Biochemist: The target is mitochondrial Cx9C motif-containing protein 4 from the Agaricales, possibly just one domain of it, and the binder is a 71-residue minibinder.

The target sequence is: MAQDFKDPPCQAQACDLQACLNKNTYKPEKCDQHLRNLYLCCQRMYQESSDGKVESTACPIPNVVERWLKDHGQLEPQSKK

The starting design is: SKERKEEIYKQFQFFKKFLQKQMKSQLKKAKENSDDDDSKEAIKKIHKDYEKSLKGLQLFFESFLKDAENN

A model of the two together, with the target as the first chain:
Amino acid sequence: MAQDFKDPPCQAQACDLQACLNKNTYKPEKCDQHLRNLYLCCQRMYQESSDGKVESTACPIPNVVERWLKDHGQLEPQSKK
Amino acid sequence: SKERKEEIYKQFQFFKKFLQKQMKSQLKKAKENSDDDDSKEAIKKIHKDYEKSLKGLQLFFESFLKDAENN
Repeated sequence: MAQDFKDPPCQAQACDLQACLNKNTYKPEKCDQHLRNLYLCCQRMYQESSDGKVESTACPIPNVVERWLKDHGQLEPQSKK
Repeated sequence: SKERKEEIYKQFQFFKKFLQKQMKSQLKKAKENSDDDDSKEAIKKIHKDYEKSLKGLQLFFESFLKDAENN
């Protein structure tokens, strides 16, 4: 609890994004999947909150997460259908 | 789409603060581990990695801002 600010939910995904951006400084589109993975983690965090107001410093507010996923959510591989 | 641009900017500031916290943690660890030439090079690398990550983040969010301008 006391360390959640420094080690927030979804920090691993945020670190993966940072590493990708470091490696692909001038090709950020290669890191779209990492940002998507982070926001999927953020979405799950918000959905699992019983009172609806969990927060993480690795995650923007729920509205930004949902909007981005809606605009970019079709990066997933083809489903069986 | 002025509201979308504000959201994108807030997202950028959020991640920038995350990168700064990661850099500060790495610097503290590097300074505590050694004071020799290897520590000096590790500190330089940590700053350089932050600058590269920040530049990549900036370019990433510039593309989002361009998309928001077209909305």

What is the site like?

Structural biologist: It is mostly helical. The target's Leu17, Leu21, Leu35, Leu38 and Tyr39 form a hydrophobic patch, with a loop from Thr57 to Ile61 nearby and charged residues such as Asp32 and Arg67 around it. The binder lays two helices against this surface. Every structure and outcome here is a computed prediction, with nothing measured at the bench.

Biochemist: In the first trial, would K2P bind more weakly than the starting design, or more strongly?

Structural biologist: Probably neither; the predictions are roughly equal. Binder position 2, at the start of helix 1, makes no steady target contact as lysine or proline. The starting design stays.

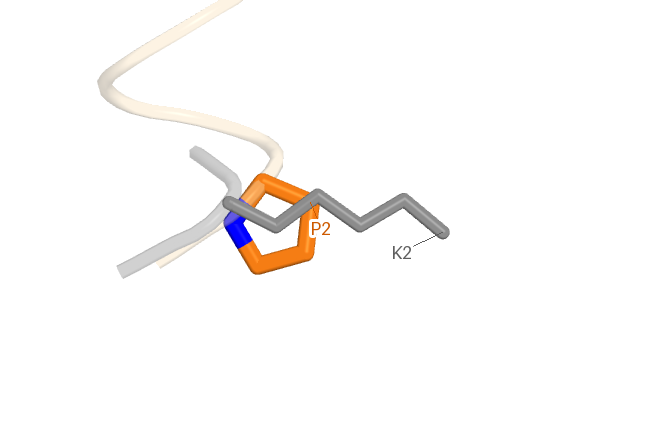
K2P, with no target residue close enough to draw; close-ups show the old side chain in gray, the new in orange and target residues in blue. In every panel, a dashed line is a polar contact in that particular model; some don't hold up in repeat predictions, and the text doesn't count them.

Biochemist: Does F14L+F18I+F60Y tend to improve predicted binding or spoil it?

Structural biologist: It seems to do neither, so it is not kept. In the binder, Leu14 only grazes the target loop that Phe14 covered, while Ile18 reaches that loop's Thr57 and Ala58 instead of the target's Gln11 and Ala14. Binder Tyr60 adds hydrogen bonds to target Asp32. Gains and losses may cancel.

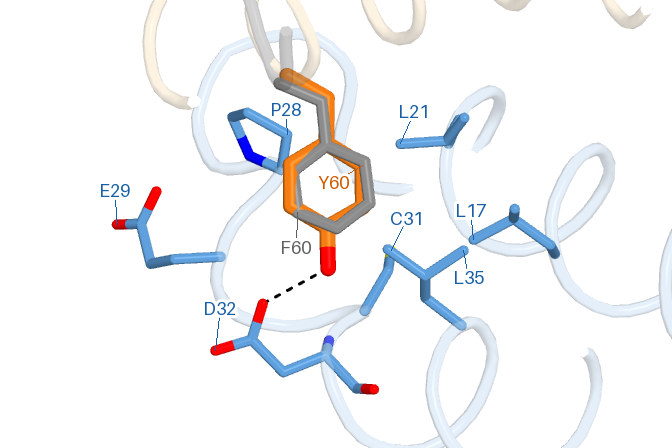
F60Y with target residues including Leu21, Pro28, Asp32 and Leu35.

Biochemist: Is F18A predicted to bind more tightly than the best design so far?

Structural biologist: No, less tightly, and it is dropped. The binder's Phe18 rests on target Gln11 and Ala14, and alanine is presumably too small to replace that packing. The variant's placement is too uncertain to describe new contacts.

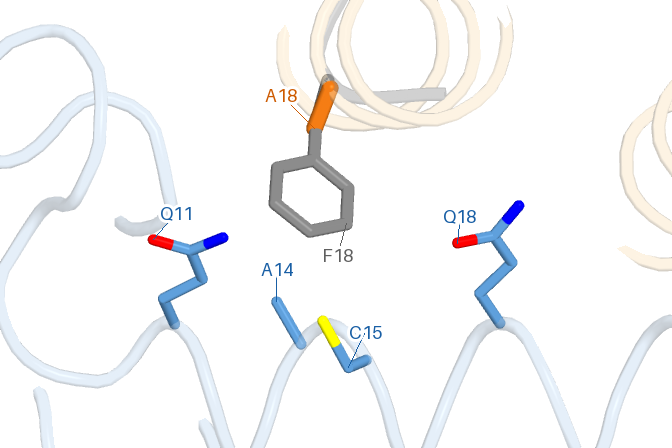
F18A laid onto the earlier design's pose, with target Gln11, Ala14, Cys15 and Gln18.

Biochemist: Could E7D boost binding?

Structural biologist: No, predicted binding stays level. The binder's Glu7 hydrogen-bonds to target Asn63, whereas the shorter Asp7 forms a salt bridge with target Arg67. That looks like an even trade, and the starting design stands.

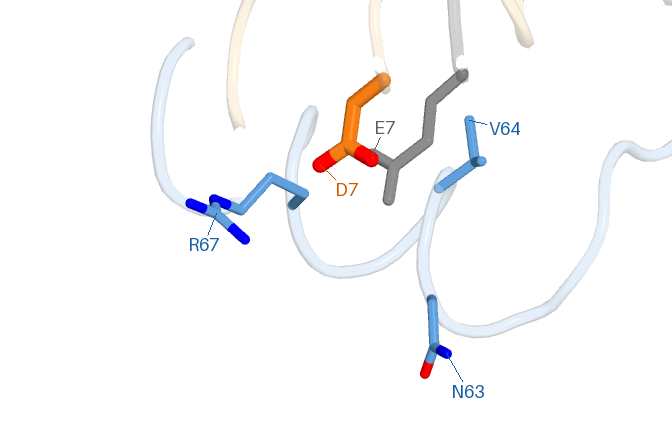
E7D with target Asn63, Val64 and Arg67.

Biochemist: Does K52Y reduce affinity?

Structural biologist: No, predicted affinity seems steady. Lysine and tyrosine at this helix 2 position both lie against target Asn22, so the ring finds no new partner. It is not carried forward.

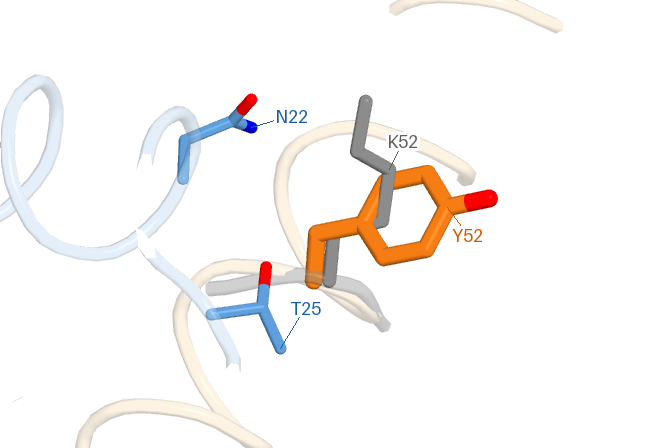
K52Y with target Asn22 and Thr25.

Biochemist: Would L19F bind more weakly or more strongly?

Structural biologist: More strongly, the prediction says. In binder helix 1, Leu19 touches target Gln18, and Phe19 keeps that contact while also reaching target Leu21. The larger ring probably buries more of the hydrophobic patch. This becomes the best design so far.

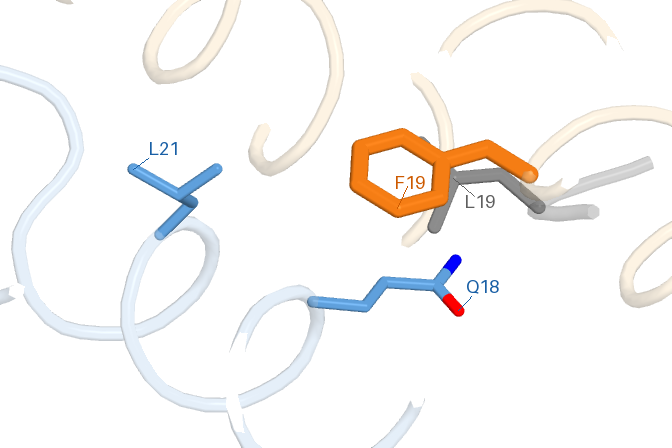
L19F with target Gln18 and Leu21.

Biochemist: Does D49E improve or spoil things?

Structural biologist: Neither, by the prediction. The binder's Asp49 touches and hydrogen-bonds to target Asn22. Glu49 does much the same, bonding through its backbone, so the extra length seems to add nothing. Asp49 stays.

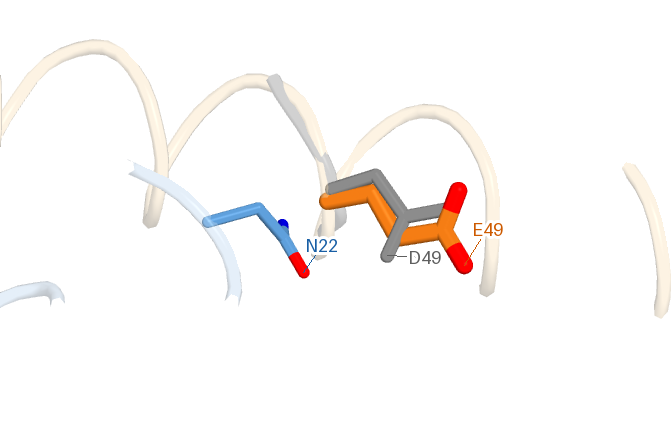
D49E with target Asn22.

Biochemist: Does E7P+F15L+F19Y bind more tightly than the best design so far?

Structural biologist: No, it is predicted to bind less tightly and is set aside. The binder's Phe15 sits among target Leu17, Leu35, Leu38 and Tyr39, a patch that Leu15 hardly reaches. Binder Tyr19 hydrogen-bonds to the backbone of target Ala14 but loses Leu21. Binder Pro7 touches target Val64, giving up the salt bridge that Glu7 makes with Arg67 in this background. Any of these losses could contribute.

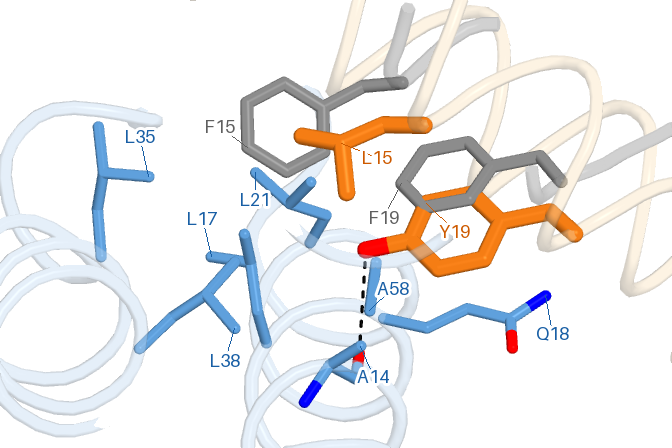
F15L+F19Y with target residues including Ala14, Leu17, Gln18, Leu21, Leu35 and Leu38.

Biochemist: Could G56Y strengthen binding?

Structural biologist: No, it is predicted to weaken binding greatly, so glycine stays. The binder's Gly56 lies just against target Leu21, Thr25 and Pro28. There is probably no room for a ring where helix 2 passes so close, though the variant has no reliable pose to confirm that.

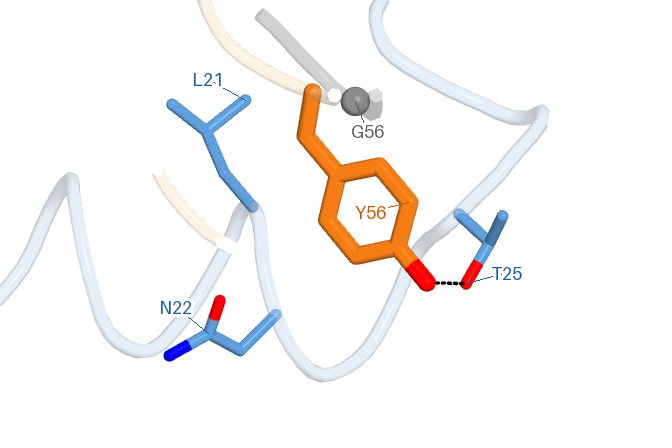
G56Y with target Leu21, Asn22 and Thr25.

Biochemist: Does E7D+F60M reduce affinity?

Structural biologist: No, predicted affinity rises, and both mutations are kept. Binder Asp7 retains the salt bridge to target Arg67. Binder Met60 keeps Phe60's contacts with target Pro28 and Cys31 but leaves Leu21, Asp32 and Leu35, while binder Leu59 gains contact with Pro28. A flexible side chain may let the helix settle better, but the contacts do not really explain the gain. E7D alone was neutral in an earlier background, which hints at F60M without proving it.

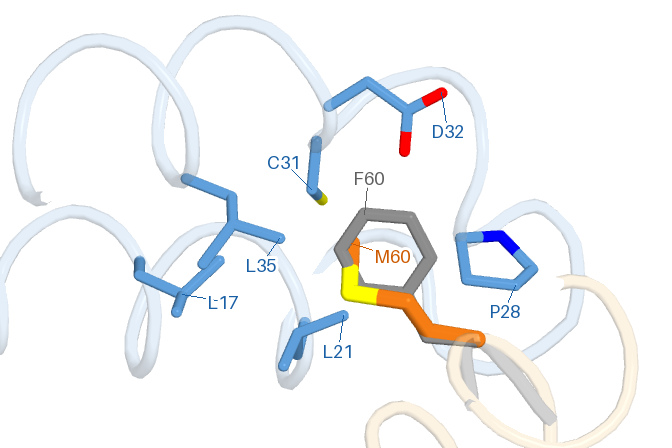
F60M with target residues including Leu21, Pro28, Cys31, Asp32 and Leu35.

Biochemist: Would Q11A+F14M+G56I be weaker or stronger?

Structural biologist: Weaker, according to the prediction, and it is discarded. Binder Ala11 cannot make Gln11's hydrogen bond to target Tyr39. Binder Met14 still covers the loop, and Ile56 presses on target Leu21, Thr25 and Pro28. Elsewhere, the binder's Asp7 loses its salt bridge and its Phe15 loses target Leu35. Added bulk at position 56 may shift the binder, but the three effects cannot be separated.

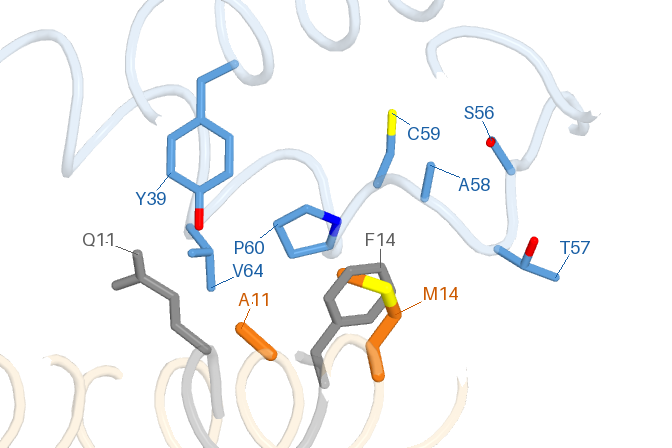
F14M+Q11A with target Tyr39, Val64 and the loop from Ser56 to Pro60.

Biochemist: Does Q11F+F14W+K52S tend to improve binding or spoil it?

Structural biologist: It spoils predicted binding badly and is not kept. Binder Phe11 meets target Leu35 and Tyr39, but the hydrogen bond to Tyr39 is gone again. Binder Trp14 stays on the loop while losing Ala58, and binder Ser52 still touches target Asn22. Two enlarged side chains a helical turn apart may crowd the interface, although neither is tested alone.

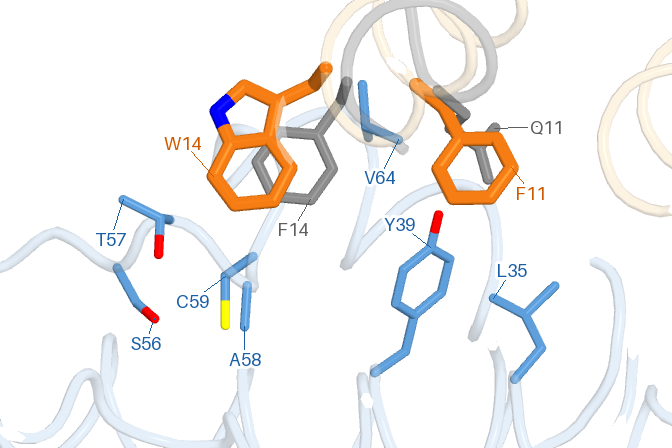
F14W+Q11F with target residues including Leu35, Tyr39, Thr57, Cys59 and Val64.

Biochemist: Does F14S+F64L bind more tightly?

Structural biologist: No, less tightly in the prediction, so both phenylalanines remain. Binder Ser14 scarcely meets the loop. Binder Leu64 gives up Phe64's contact with target Leu35 and only brushes Trp68 and His72. Both mutations remove hydrophobic packing, which probably accounts for the decline.

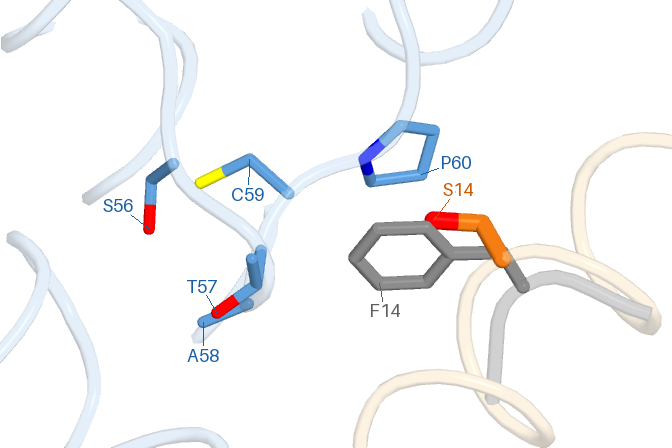
F14S with the target loop from Ser56 to Pro60.

Biochemist: Could S63R boost binding?

Structural biologist: Yes, a boost is predicted. The binder's Ser63, in helix 2, has no steady partner. Arg63 is long enough to lie along target Glu29 and form a salt bridge with target Asp32, so its positive charge appears well matched to this acidic edge. It joins the best design so far.

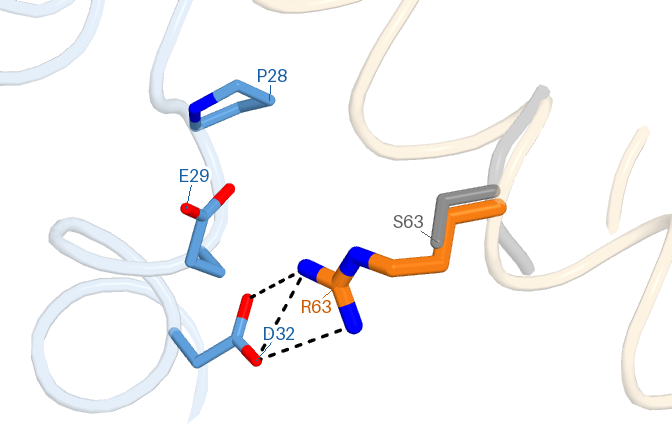
S63R with target Pro28, Glu29 and Asp32.

Biochemist: Does F14K reduce affinity?

Structural biologist: Yes, predicted affinity falls. Binder Lys14 hydrogen-bonds to the backbone of target Ser56 and still touches Thr57 and Cys59, but loses Ala58 and Pro60. As a lone mutation, it suggests that this loop prefers nonpolar cover to a charged side chain. Phe14 stays.

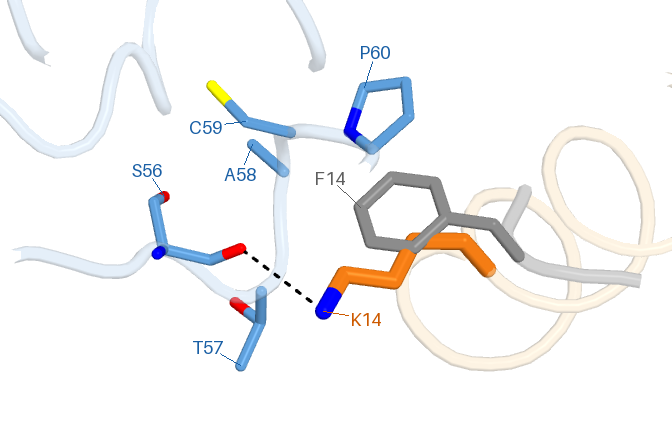
F14K with target Ser56, Thr57, Ala58, Cys59 and Pro60.

Biochemist: Would K10H+K52L+S53A bind more weakly or more strongly?

Structural biologist: More strongly, as modelled, and all three are carried forward. The binder's Lys10 had no steady contact, whereas His10 rests on target Ile61 and Val64. Binder Leu52 keeps target Asn22 and adds Thr25, including a hydrogen bond from its own backbone. Binder Ala53 trades Ser53's hydrogen bond to the backbone of target Gln18 for packing against Asn22. Broader packing at the rim plausibly helps, but no single mutation can take the credit.

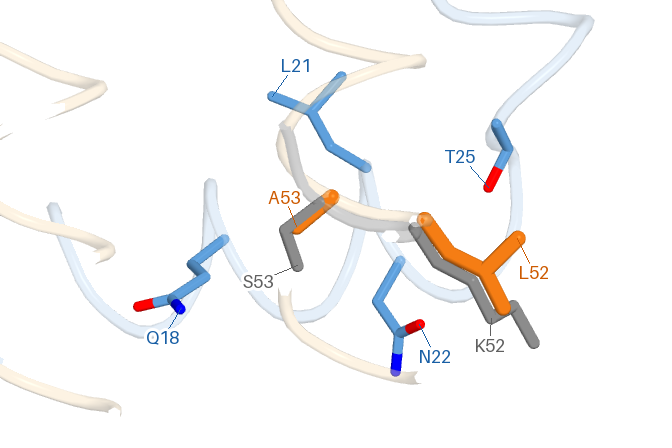
K52L+S53A with target Gln18, Leu21, Asn22 and Thr25.

Biochemist: Does D67E improve binding or spoil it?

Structural biologist: It is predicted to do neither, and is not kept. The binder's Asp67 has no steady contact, while the longer Glu67 hydrogen-bonds to target His72. A bond at the edge may gain little over bonding to water.

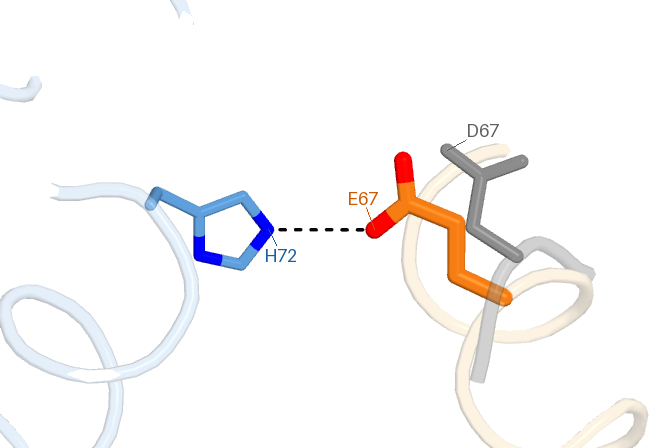
D67E with target His72.

Biochemist: Which design is best overall?

Structural biologist: The one carrying E7D+K10H+L19F+K52L+S53A+F60M+S63R. Its predicted binding is far better than the starting design's, and its interface is modelled with confidence.

Its sequence is: SKERKEDIYHQFQFFKKFFQKQMKSQLKKAKENSDDDDSKEAIKKIHKDYELALKGLQLMFERFLKDAENN

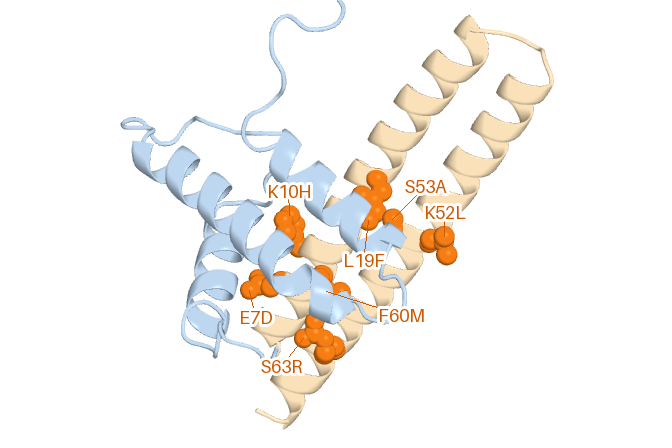
The whole final complex, with the target pale blue, the binder pale orange and side chains that differ from the start as orange spheres.

Biochemist: So what does this target want from a binder?

Structural biologist: The predictions favor a row of phenylalanines on binder helix 1: Phe14 on the target's Thr57 to Pro60 loop, Phe15 in the leucine patch, Phe18 against target Gln11 and Ala14, and Phe19 reaching target Leu21. Binder Gln11 supplies a hydrogen bond to target Tyr39, and both variants that replace it fare worse, though alongside other mutations.

On helix 2 they favor glycine at 56, with Met60 against target Pro28 and Cys31, and Phe64 against target Leu35 and Trp68. Around the rim, they favor binder Arg63 facing target Asp32, an acidic residue at binder position 7 facing target Arg67, and the binder's His10, Leu52 and Ala53 as a group.

The things to avoid are bulk at binder position 56, lysine at 14 and alanine at 18. Smaller hydrophobic residues at 14 and 18 are tolerated in one combination, so those rings are not strictly required. An added hydrogen bond does not by itself mean better predicted binding, especially when it costs hydrophobic packing.